# Mutating an antibody Fv against an archaeal 4Fe-4S ferredoxin

Our target, an archaeal 4Fe-4S ferredoxin: MELMSTNAKGKNIKGKKLLLYGSCLDENPQYLGGFEDYTKLSFCPEKEHINMAFYKLIAMMSVAEELVVITTDGSPHCVQMHYIAEDVLKYSERKFPLRHFVVQNGKMVEVSAEDVKLSRYLSKIKKLRGST

Our starting Fv, with heavy (HC) and light (LC) chains each numbered sequentially: VH: EVQLVESGGGLVQPGGSLRLSCAASGFTLSKYDMHWVRQAPGKGLEWVAYISSSGKYTYYADSVKGRFTISADTSKNTAYLQMNSLRAEDTAVYYCARYGYEDPSTENYYYAADYWGQGTLVTVSS VL: DIQMTQSPSSLSASVGDRVTITCRASQSILNYLAWYQQKPGKAPKLLIYSASRLQSGVPSRFSGSRSGTDFTLTISSLQPEDFATYYCQQVMNHPLTFGQGTKVEIK

Every structure and binding effect here is a computed prediction, not a measurement.

## HC Y109D + LC V91Q

Here's what this pair does: it sharply lowers predicted affinity. In the starting design, HC Tyr109 in CDR-H3 rests on target Pro29, and the backbone of LC Val91 hydrogen-bonds to target Gln30. The variant cannot be placed reliably, so either mutation could be responsible. We keep the starting design.

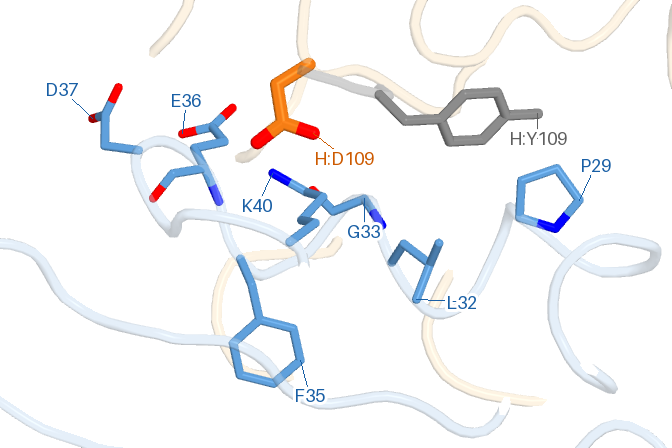
HC Y109D overlaid on the earlier pose near target Pro29, Glu36 and Asp37, with the old side chain gray, the new orange and the target blue. Throughout, dashed lines are the polar contacts of just the one model drawn; a bond that most other predictions lack is treated as absent in the text.

## HC E107G + LC H94F

This variant is predicted to enhance affinity. HC Glu107 only grazes target Lys40, so glycine gives up little. In CDR-L3, LC Phe94 loses histidine's hydrogen bond to target Gln30 but keeps the packing and backbone bond with target Gly106, suggesting that a nonpolar ring suffices. Both mutations enter the current lead.

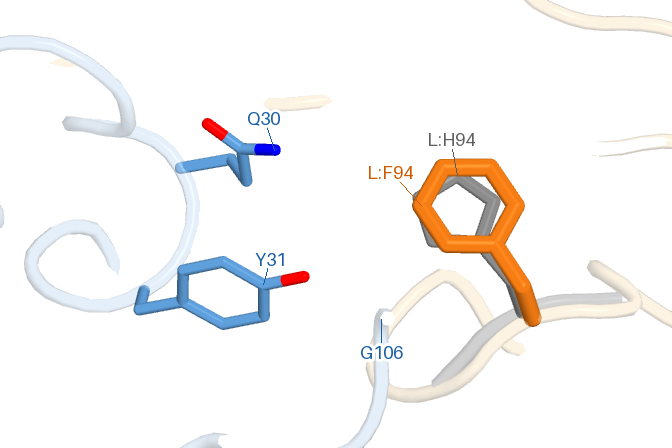
LC H94F beside target Gln30, Tyr31 and Gly106.

## HC N108S + HC Y109A

Predicted binding after these mutations is greatly reduced. HC Asn108 only brushes target Glu36 and Lys40, while HC Tyr109 covers target Pro29 and Gln30. No dependable pose emerges. Losing the ring is the likelier cause, though we cannot separate the two. The current lead stays.

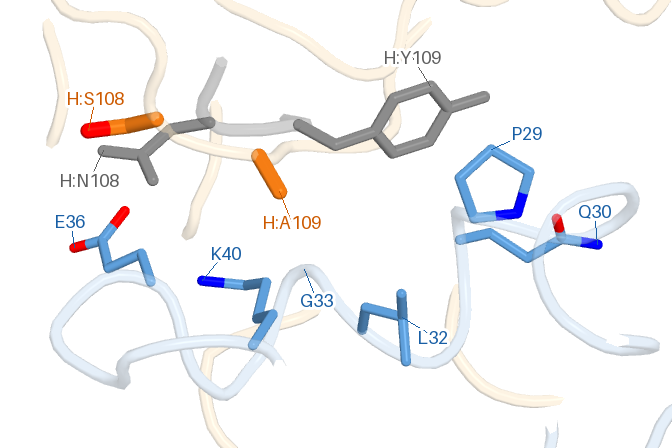
HC N108S + HC Y109A near target Pro29, Gln30, Glu36 and Lys40.

## LC S50T + LC N93Q

What does this pair do? Modelled affinity drops steeply. LC Ser50 sits at the edge of target Glu36, while LC Asn93 packs against target Lys107 and hydrogen-bonds to the backbone of target Met108. Each mutation adds just one carbon, yet the pose becomes uncertain, hinting at a tight fit somewhere. We keep neither.

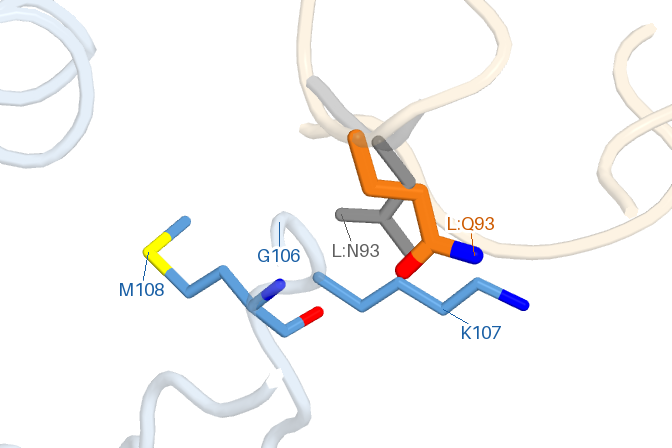
LC N93Q overlaid on the earlier pose beside target Gly106, Lys107 and Met108.

## HC D33L + HC K56T

The prediction classes this variant as affinity-lowering. HC Leu33 packs against target Gln30, which aspartate hardly reached. But in CDR-H2, the short, neutral HC Thr56 cannot replace lysine's salt bridge to target Glu27, and HC Tyr57 loses its hydrogen bond there too. Those losses plausibly outweigh the packing, and the current lead stands.

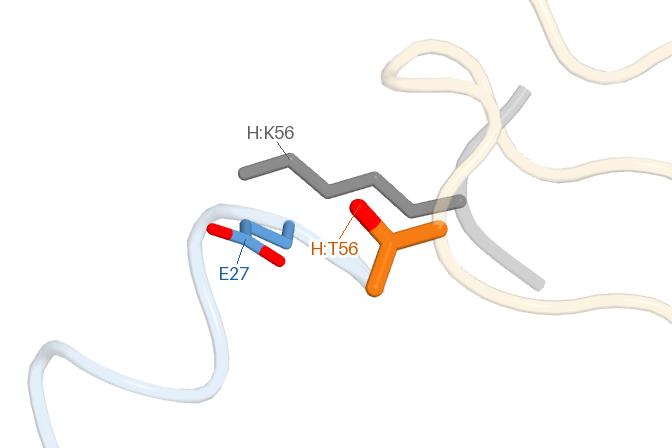
HC K56T beside target Glu27.

## LC Y32F + LC Y49R

Computed binding after this pair improves. In CDR-L1, LC Phe32 gives up tyrosine's hydrogen bonds to the target backbone, but still lies against target Tyr31, Gly33, Gly34 and Met108, and adds Phe35. At framework position LC 49, arginine replaces a tyrosine with no lasting contact and forms a salt bridge with target Glu36. Either could help, and both join the current lead.

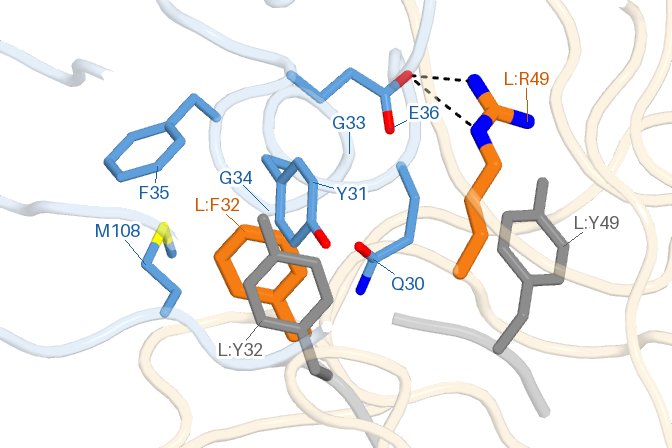
LC Y32F + LC Y49R with target Tyr31, Gly33, Gly34, Phe35, Glu36 and Met108.

## HC Y111N + LC N31S

Here's what these mutations do: they leave predicted affinity about the same. HC Asn111 trades tyrosine's packing on target Gln30 for hydrogen bonds to the backbone of target Gln30, Gly33 and Gly34, apparently an even exchange. LC 31 skims target Gly34 either way. We carry neither forward.

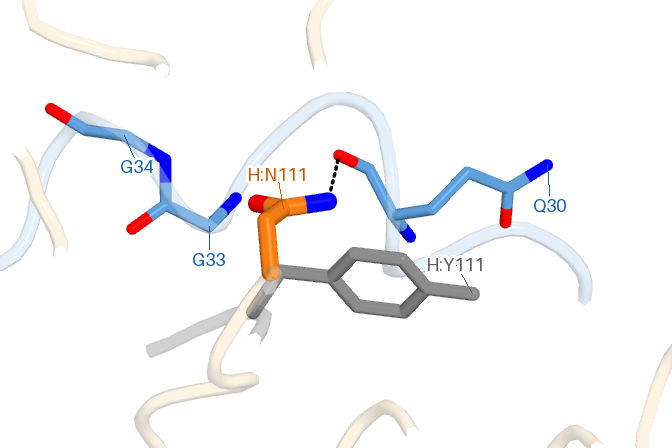
HC Y111N beside target Gln30, Gly33 and Gly34.

## HC Y57N + LC R53L

This variant is expected to lower affinity. HC Asn57 hydrogen-bonds to target Asn28, where tyrosine packed. In CDR-L2, LC Leu53 leans on target Glu36 but loses arginine's salt bridge to target Asp37. Removing positive charge beside an acidic loop may hurt, as may losing the ring. We keep the current lead.

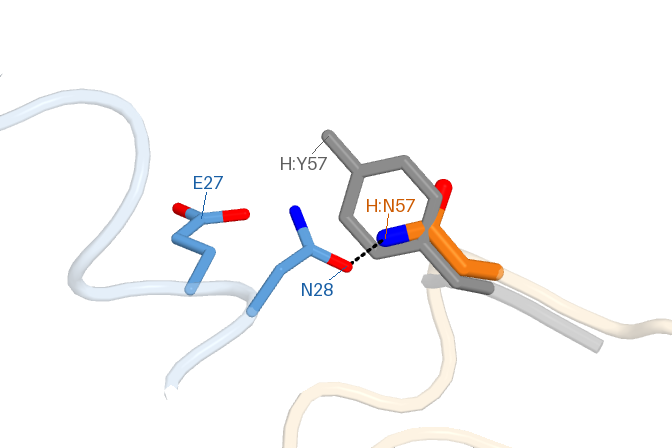
HC Y57N beside target Glu27 and Asn28.

## HC Y111S + LC L30V

Modelled binding after this pair is essentially unchanged. HC Ser111 retains only a faint touch on target Gln30, again suggesting that this tyrosine is dispensable. LC Val30 covers target Phe35 and Phe101, as leucine does. LC Arg53 also loses its bridge to target Asp37, so that bridge seems optional. Neither mutation is adopted.

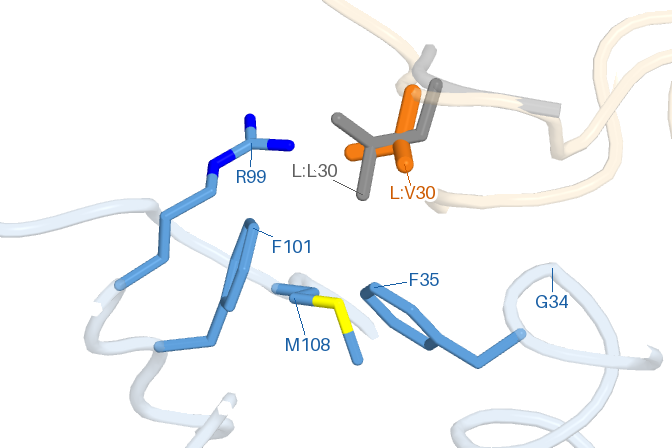
LC L30V beside target Phe35 and Phe101.

## HC Y109L + LC F32L

And these two leucines? They cut predicted affinity severely. HC Leu109 keeps target Pro29 and Leu32 but loses Gly33. LC Leu32 keeps target Gly33 and Gly34 but loses Tyr31, Phe35 and Met108. Hydrophobicity alone seems insufficient, and a broad, flat ring probably matters at one or both positions. The current lead remains.

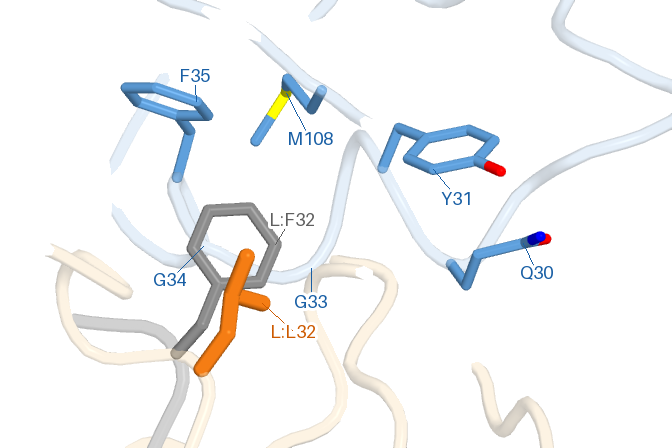
LC F32L among target Tyr31, Gly33, Gly34, Phe35 and Met108.

## LC S50N + LC N93W

This variant comes out as strongly affinity-lowering in the prediction. In the current lead, LC Ser50 hydrogen-bonds to target Glu36, and LC Asn93 to the backbone of target Met108. Enlarging both again leaves no trustworthy pose. Crowding is plausible, though we cannot say at which position. We discard both.

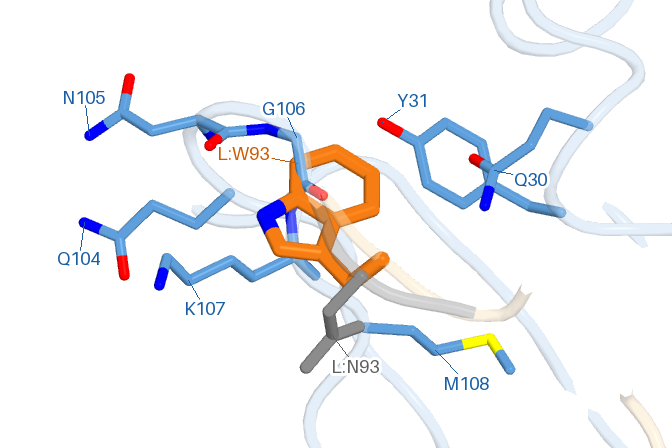
LC N93W overlaid on the earlier pose near target Gly106, Lys107 and Met108.

## LC L30E + LC L96H

Expected binding after these mutations improves. LC Glu30 gives up leucine's contact with target Phe35, keeps Phe101, and forms a salt bridge with target Arg99, despite target Glu110 lying close. LC 96 hardly meets target Gln30 before or after. The bridge is the likelier explanation, although it isn't tested alone. Both enter the current lead.

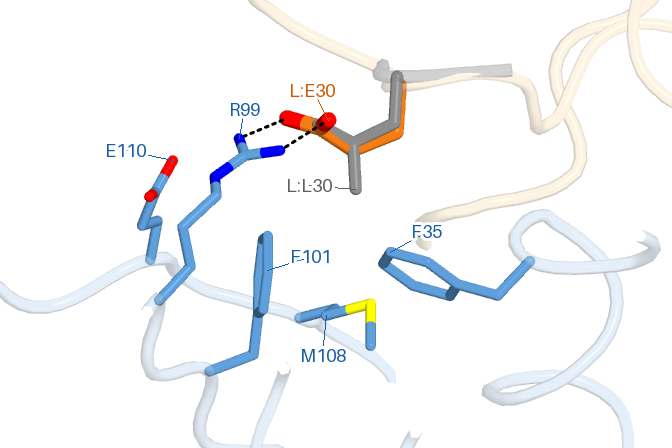
LC L30E with target Phe35, Arg99, Phe101 and Glu110.

## HC Y99F + HC E102K

Here's what this pair does: computed affinity stays about level. Neither CDR-H3 position holds a lasting target contact, before or after, which may explain why even a charge reversal goes unnoticed. We keep the current lead.

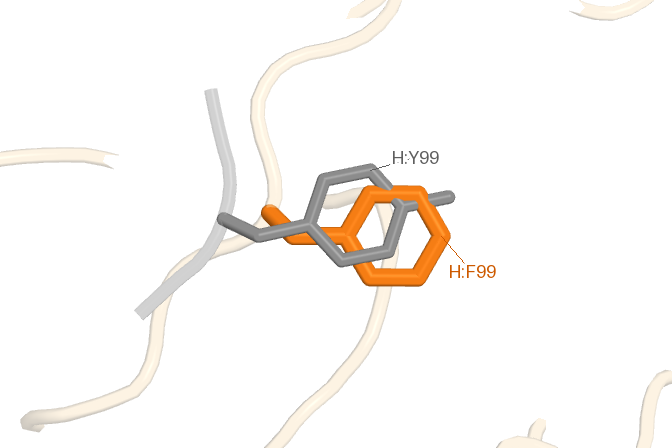
HC Y99F, with no target residue close enough to draw.

## HC Y99F + HC A113G

This variant is predicted to preserve affinity. Again, neither position steadily engages the target. Elsewhere, HC Tyr50 gains a hydrogen bond to target Asn28, and LC Arg53 slips off target Glu36, with no clear net effect. Neither mutation is kept.

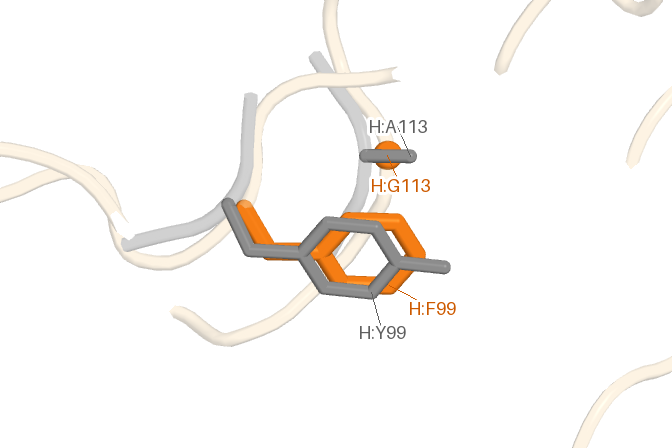
HC Y99F + HC A113G, with no target residue close enough to draw.

## What this target wants

Our best design carries HC E107G + LC L30E + LC Y32F + LC Y49R + LC H94F + LC L96H. It has a confidently modelled interface and is predicted to bind far better than the start.

Its sequence: VH: EVQLVESGGGLVQPGGSLRLSCAASGFTLSKYDMHWVRQAPGKGLEWVAYISSSGKYTYYADSVKGRFTISADTSKNTAYLQMNSLRAEDTAVYYCARYGYEDPSTGNYYYAADYWGQGTLVTVSS VL: DIQMTQSPSSLSASVGDRVTITCRASQSIENFLAWYQQKPGKAPKLLIRSASRLQSGVPSRFSGSRSGTDFTLTISSLQPEDFATYYCQQVMNFPHTFGQGTKVEIK

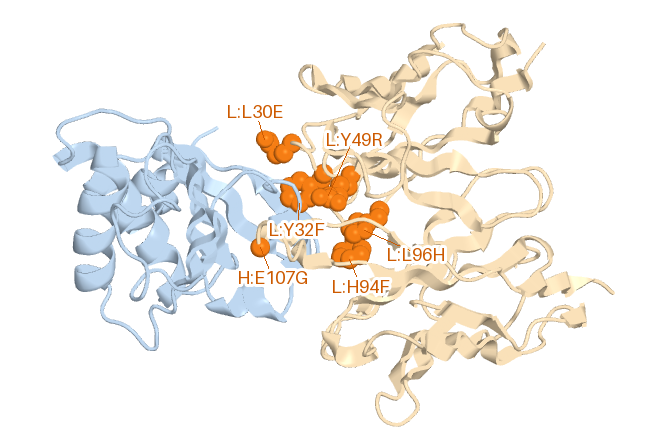
The final complex, with the target pale blue, the binder pale orange and the mutated side chains as orange spheres.

Remembering that every mutation comes paired, what do the predictions favor? First, aromatic rings: LC Phe32 over target Tyr31, Gly33, Gly34, Phe35 and Met108, LC Phe94 against target Gly106, and HC Tyr109, whose partners shift between models. HC Tyr57 and Tyr59 add packing on target Asn28 and Gly106, respectively.

Second, they favor complementary charges: HC Lys56 for target Glu27, LC Arg49 for target Glu36, and LC Glu30 for target Arg99. Third, they favor compact hydrogen-bonding residues: LC Ser50 at target Glu36, and LC Asn93 at the backbone of target Met108.

HC 99, 102, 111 and 113 and LC 31 appear tolerant. The predictions argue against replacing the rings at HC 109 and LC 32 with smaller side chains, removing the charge at HC 56, or enlarging LC 50 and 93 together.